# Fitting a minibinder to a Bacillota antitoxin

A tyrosine on one helix of this Bacillota antitoxin offers a broad aromatic surface to a binding partner. Nearby lie a largely hydrophobic strand and another helix that mixes nonpolar and acidic side chains. The binder is a 92-residue miniprotein.

Target sequence: MPSIRPSSDLRNNYNEISEFCHKYKLPVYITKNGRGDLVVLSIDTFETLIGQSERRLKAENIVSANEERL

Starting binder: MEVVADLDDDGDIDLEVRDEDGDLVLFLHAKRDGTAILGLSFDEDLSREEIRAIIRAALRALEELLRENPNDPRLRRYVRIFRRPLRIMESQ

Backbone model:
């Protein structure tokens, strides 16, 4: 199912968007006037992405500290 | 920047953050059953400082809702979730 929708769908098709986000754990992109406007995620997917970012940042700090030894 | 947040009689939590032009830059919509969706602007012109301000405004609104509704288990979780990106941005 395409995950790109006009901004009116947030009001008119909220349940469909919510079900998609929860079921597939994928973003829905909202357009306005033919341009990208919002990305929509379940709160659970957002929490997962934040956790991934935290782990990546932590790994980068470890690599940087080790490189100082060279 | 304008922030609107409420918890209605149906148990729905509605949070919206709008910029000075009135454009929606963040929303959180949560239902009583605990399902929730979050919308975020991906405008390439937003600076890191603007993104931080949007998240902080959302967090402050959630904290106020939690003070008003201390027994709602969703609000404590959302406050915890929104604090994490701010900590990431502070560590950079």
């Amino acid at each position: 199912m395409p995950s790109i929708r006009p901004s009116s769908d947030l009001r008119n098709n909220y349940n469909e968007i919510s079900e998609f986000c929860h079921k597939y754990k994928l973003p829905v992109y909202i357009t306005k006037n033919g341009r990208g406007d919002l990305v929509v995620l379940s709160i659970d997917t957002f929490e997962t992405l934040i956790g991934q970012s935290e782990r990546r940042l932590k790994a980068e700090n470890i690599v940087s500290a080790n490189e100082e030894r060279l | 920047m304008e922030v609107v947040a409420d918890l209605d009689d149906d148990g729905d939590i509605d949070l919206e953050v709008r910029d000075e032009d009135g454009d929606l830059v963040l929303f959180l919509h949560a239902k009583r059953d605990g399902t929730a969706i979050l919308g975020l602007s991906f405008d390439e012109d937003l600076s890191r400082e603007e993104i931080r301000a949007i998240i902080r405004a959302a967090l402050r609104a959630l904290e106020e809702l939690l003070r008003e509704n201390p027994n709602d288990p969703r609000l404590r979780r959302y406050v915890r979730i929104f604090r994490r990106p701010l900590r990431i941005m502070e560590s950079q």

The tyrosine is target Y14, and binder H29, K31 and I37 all touch it. The binder's fourth strand pairs with the target strand through backbone hydrogen bonds, while its second helix covers the target surface from I43 to E54.

Each design mutates the parent sequence, meaning the best binder so far, and is compared with it. All structures and binding effects here come from computation, not from experiment.

## A36E

Predicted binding is essentially unchanged by A36E. On the fourth strand, glutamate keeps alanine's backbone pairing and contact with target I43, and its backbone gains a hydrogen bond to target H22. However, it brings negative charge near target D44, and some binder contacts with Y14 and K32 disappear. Gains and losses may cancel, and the mutation is not kept.

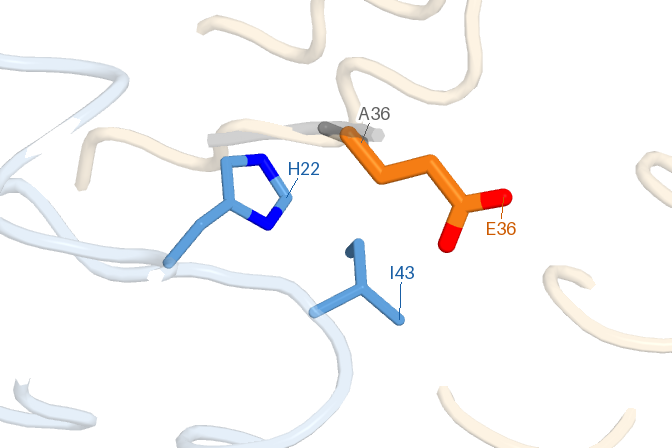
A36E beside target H22 and I43, with the old side chain gray, the new one orange and target residues blue. Each close-up shows one of several predicted models, with close polar atoms joined by dashes; the description keeps to bonds found in a majority of the models.

## L28V

L28V is predicted to be harmless. This leucine on the third strand only grazes target I43, and the shorter valine makes no lasting contact, so there seems to be little to lose. The parent sequence stays.

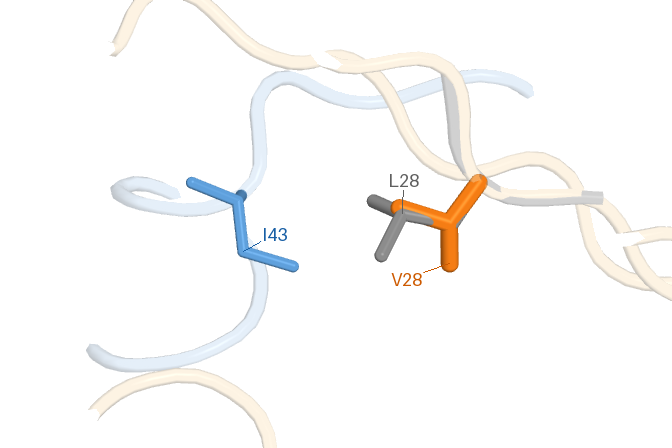
L28V near target I43.

## T35Y and I37F

With T35Y and I37F, both on the fourth strand, predicted binding is much weaker. Y35 gains a contact with target H22 that threonine lacked. F37 still meets target Y14, S18 and V40 but loses L41, while binder H29 loses its backbone hydrogen bond to Y14 and K31 slips off that ring. A rigid phenyl group may fit poorly between the target's helix and strand, although either mutation could be responsible.

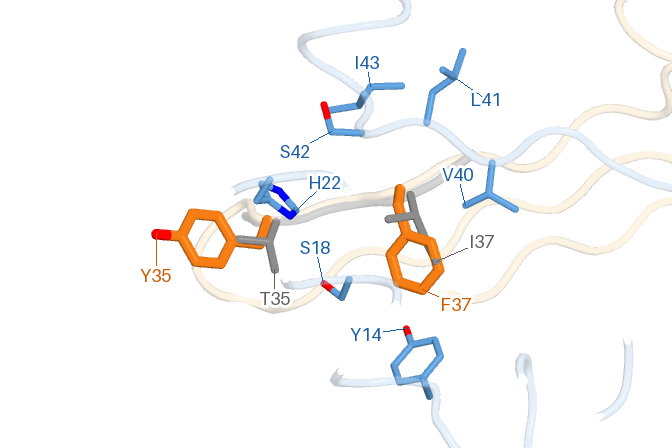
I37F and T35Y among target Y14, S18, H22, V40 and L41.

## L24A and F82Y

The design combining L24A and F82Y ranks lower. Both sites are peripheral: L24, in a loop, brushes target D37 and L38, and F82, on the second helix, brushes I43. Alanine retains only a faint touch on L38, and tyrosine makes no steady contact. Binder R84 also loses its salt bridge to target E47, and I88 shifts from S53 to I50. These small changes do not clearly explain the drop.

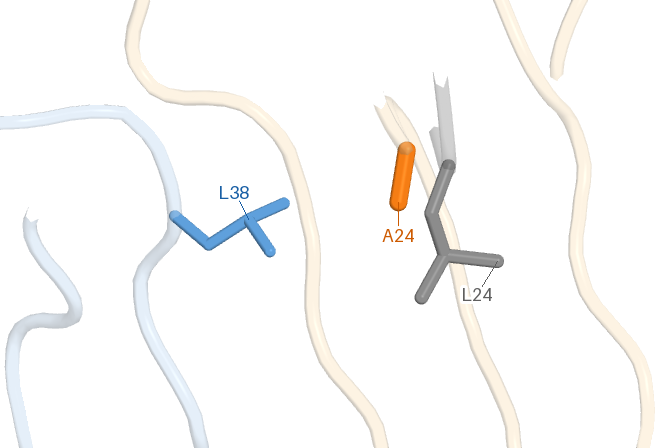
L24A next to target L38.

## Y78P

Y78P is predicted to be harmful. Tyrosine rests against target I43, which proline hardly reaches, and the binder's H29 hydrogen bond to Y14 and I88 contact with S53 also go. Proline lacks a backbone amide hydrogen, so it may distort the second helix as well as remove nonpolar surface.

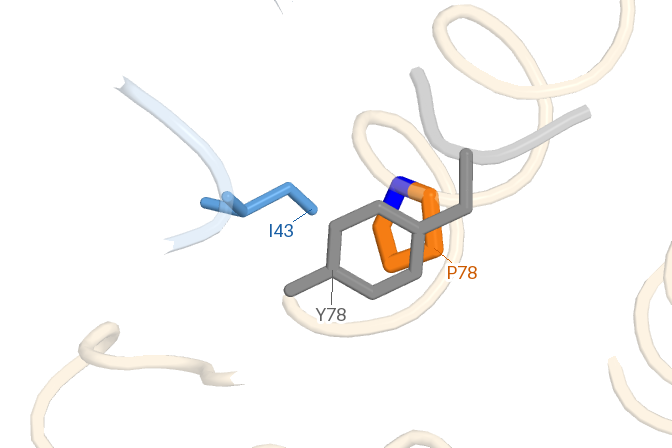
Y78P facing target I43.

## F42R

F42R leaves the ranking about where it was. In the loop after the fourth strand, arginine preserves phenylalanine's backbone bond to target D37 and its contacts with Y29, D37, L38 and V39, losing G36. Binder D23 switches its salt bridge from target K32 to R35, which binder D21 also engages. An aromatic ring appears dispensable here, but the mutation is not adopted.

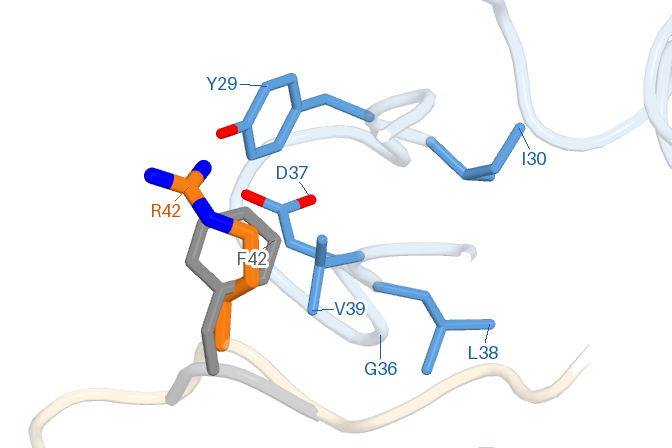
F42R with target Y29, G36, D37, L38 and V39.

## L40I

Predicted binding holds steady with L40I. Like leucine, isoleucine pairs its backbone with target V39 and leans on F46. Binder I88 loses touch with target S53, at no evident cost. The parent sequence keeps leucine.

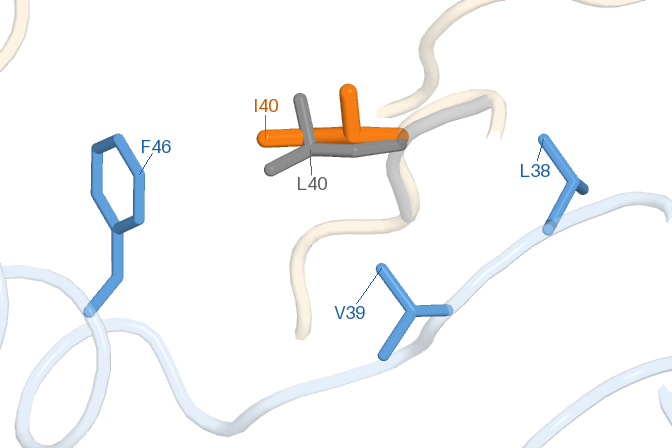
L40I beside target L38, V39 and F46.

## K31L and R84Y

Together, K31L and R84Y weaken predicted binding. On the third strand, lysine lies against target Y14 and hydrogen-bonds to N15, whereas leucine does neither. On the second helix, arginine forms salt bridges with target E47 and E54, whereas tyrosine keeps only the I50 contact. Both mutations remove a long, charged side chain with polar partners, so either could account for the loss.

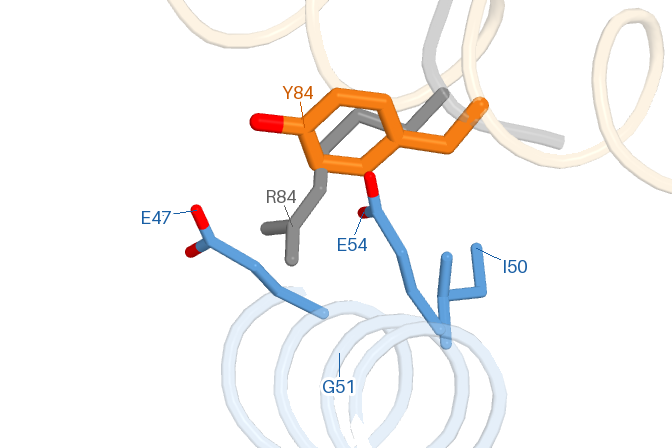
R84Y opposite target E47, I50, G51 and E54.

## D23Q

D23Q is predicted to be neutral. This loop position trades a salt bridge with target K32 for a hydrogen bond to target D37. One polar contact seems as useful as the other, and the parent sequence is unchanged.

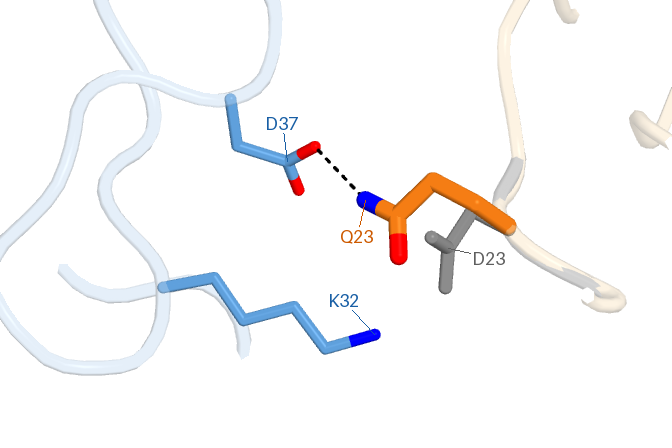
D23Q near target K32 and D37.

## L40K

The L40K design ranks alongside the parent sequence and does not replace it. Lysine maintains the backbone pairing with target V39 and the contact with F46, and also lies against V39. Its hydrocarbon stem probably stands in for leucine, showing how a charged residue can still supply nonpolar surface.

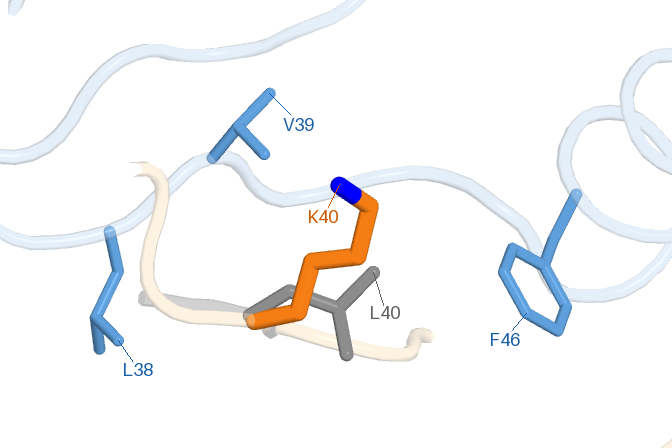
L40K beside target L38, V39 and F46.

## I37H

I37H ranks far lower. Isoleucine nestles among target Y14, S18, V40 and L41, but with histidine the complex cannot be modelled reliably, so there are no new contacts to interpret. A rigid, polar ring may be a poor match for this mostly nonpolar site. The result also makes I37F a plausible culprit in the earlier pair.

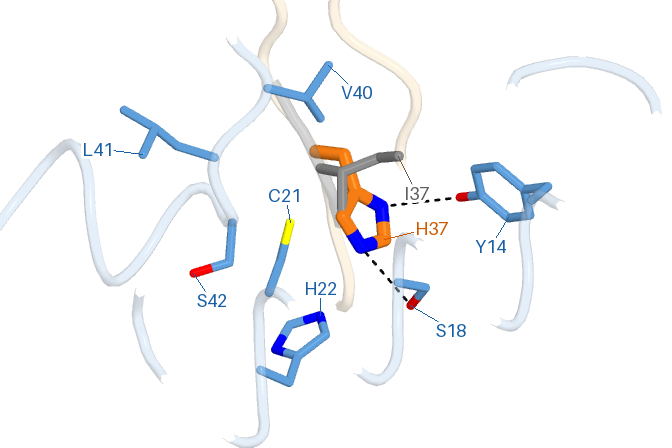
I37H in the site around target Y14, S18, V40 and L41.

## H29R and P85A

H29R with P85A makes little difference to predicted binding. Arginine reproduces histidine's contact and backbone hydrogen bond with target Y14. On the second helix, alanine touches target I50 as proline did, and binder I88 joins it there. With the old contacts preserved and no clear gain, neither mutation is carried forward.

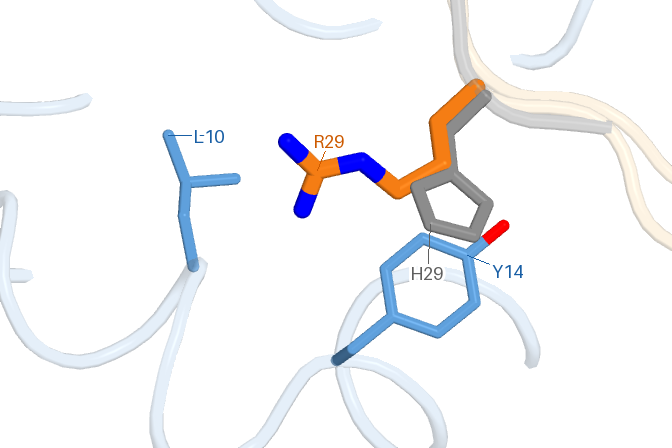
H29R near target L10 and Y14.

## P85W

P85W is predicted to be harmless, but no more. Tryptophan extends proline's contact with target I50 to F46, and binder I88 also reaches I50, but R84 loses its salt bridge to E47. The added nonpolar contact may merely offset that loss, and proline stays.

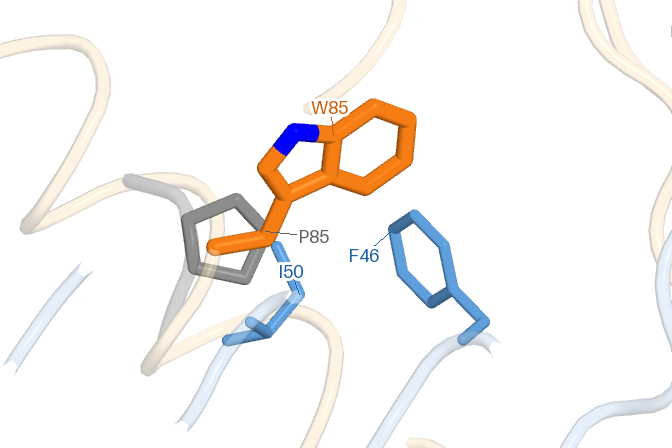
P85W against target F46 and I50.

## H29K and I37M

Predicted binding is stronger with H29K and I37M. K29 stays against target Y14, though without histidine's backbone hydrogen bond, and binder K31 no longer leans on that ring. M37 keeps target Y14, S18 and V40, gives up L41, and extends along the target helix to I17, C21 and H22.

Methionine is nonpolar, unbranched and flexible, so it may follow a groove that rings fit badly. Its new contacts make it the likelier source of the gain, but neither mutation is tested alone. Both enter the parent sequence.

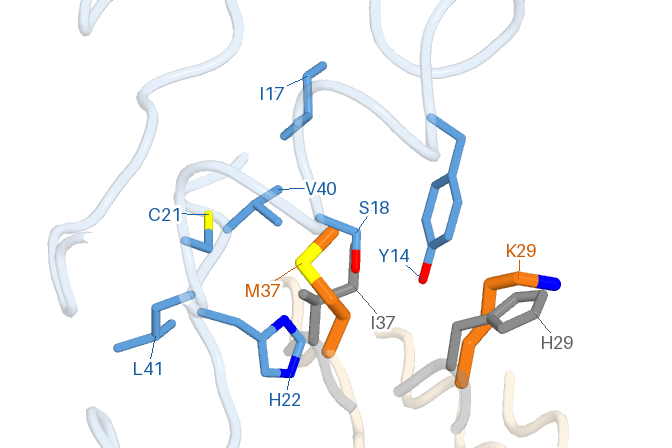
I37M and H29K with target Y14, I17, S18, C21, H22, V40 and L41.

## L40F

L40F ranks level with the new parent sequence and is set aside. Phenylalanine retains the backbone pairing with target V39 and the contact with F46, and adds side-chain contacts with V39 and L41. Since isoleucine and lysine are also tolerated, what matters here is probably the backbone bond and some cover for F46.

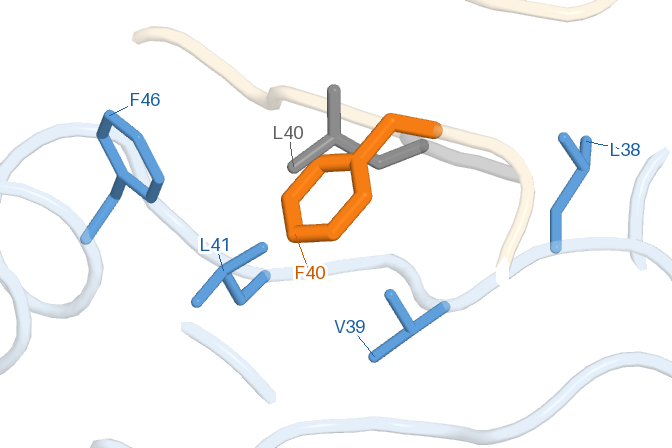
L40F among target L38, V39, L41 and F46.

## F42T

F42T is predicted to be helpful. In the current parent sequence, phenylalanine touches target Y29, G36 and L38 and pairs its backbone with D37. Threonine gives up Y29 and G36, but keeps the pairing, touches target L38 and V39, and adds a side-chain hydrogen bond to the backbone of D37. Its short hydroxyl-bearing side chain may secure the end of the paired strands, through a bond that neither phenylalanine nor arginine makes. The mutation joins the parent sequence.

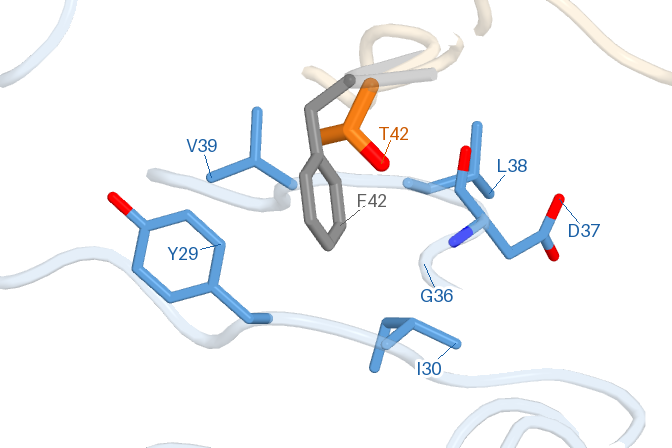
F42T with target Y29, G36, D37, L38 and V39.

## V25L

V25L has no appreciable effect on predicted binding. Neither side chain at this third-strand position makes sustained contact with the target, which probably explains the indifference. Valine is retained.

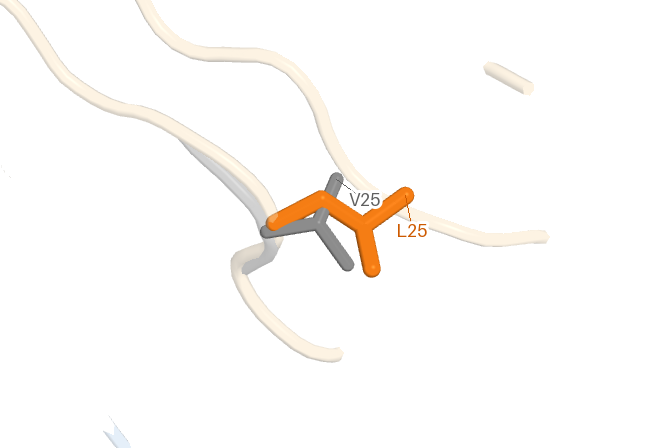
V25L, with no target residue close enough to be drawn.

## F27W

Predicted binding weakens with F27W. Phenylalanine, on the third strand, sits against target L38 and V40. Tryptophan keeps V40 but exchanges L38 for Y14, while binder M37 leaves V40 and touches H22 and L41. The larger ring may crowd the site and push methionine out of place, so phenylalanine remains.

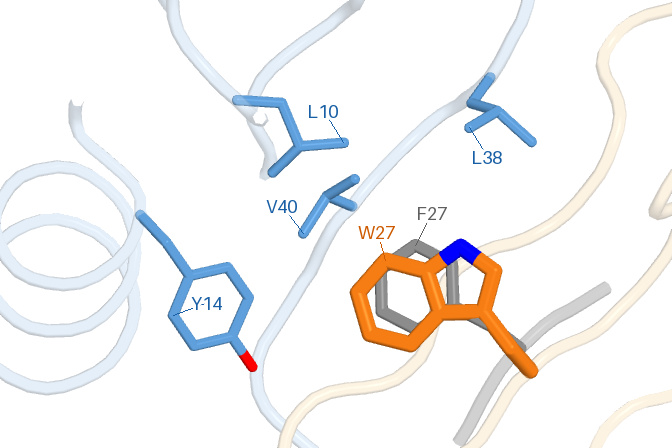
F27W among target L10, Y14, L38 and V40.

## The resulting binder

The best design carries H29K, I37M and F42T. It ranks far higher than the starting binder, and its interface is predicted with confidence.

Final binder: MEVVADLDDDGDIDLEVRDEDGDLVLFLKAKRDGTAMLGLSTDEDLSREEIRAIIRAALRALEELLRENPNDPRLRRYVRIFRRPLRIMESQ

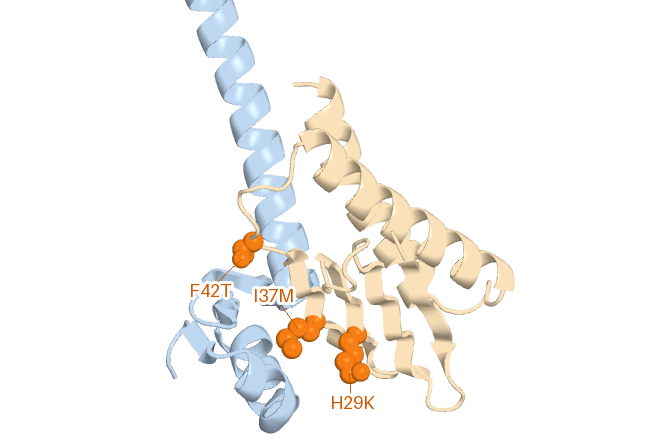
The whole final complex, with the target pale blue, the binder pale orange and the side chains that differ from the start as orange spheres.

## What this target wants

The predictions favor a binder strand that pairs with the target's own: binder positions 36, 38, 40 and 42 form backbone hydrogen bonds with target I43, L41, V39 and D37, respectively. Position 40 accepts varied side chains that can cover target F46. At position 42, a small threonine that also hydrogen-bonds to the target backbone does better than phenylalanine.

Side-chain shape appears to matter most around target Y14 and V40. The favored arrangement has a flexible, nonpolar methionine at binder position 37, alongside lysine at 29 against Y14 and phenylalanine at 27 against target L38 and V40. Avoid histidine at 37 and tryptophan at 27, and treat phenylalanine at 37 as suspect.

Along the binder's second helix, the favored design matches nonpolar patches and charges alike. Y78, I81 and P85 cover target I43, F46 and I50, while R77 and R84 meet the acidic D44, E47 and E54. Avoid proline at 78, and avoid replacing K31 and R84 together with uncharged, hydrophobic residues. Extra bulk at binder positions 40 and 85 adds contacts without improving predicted binding.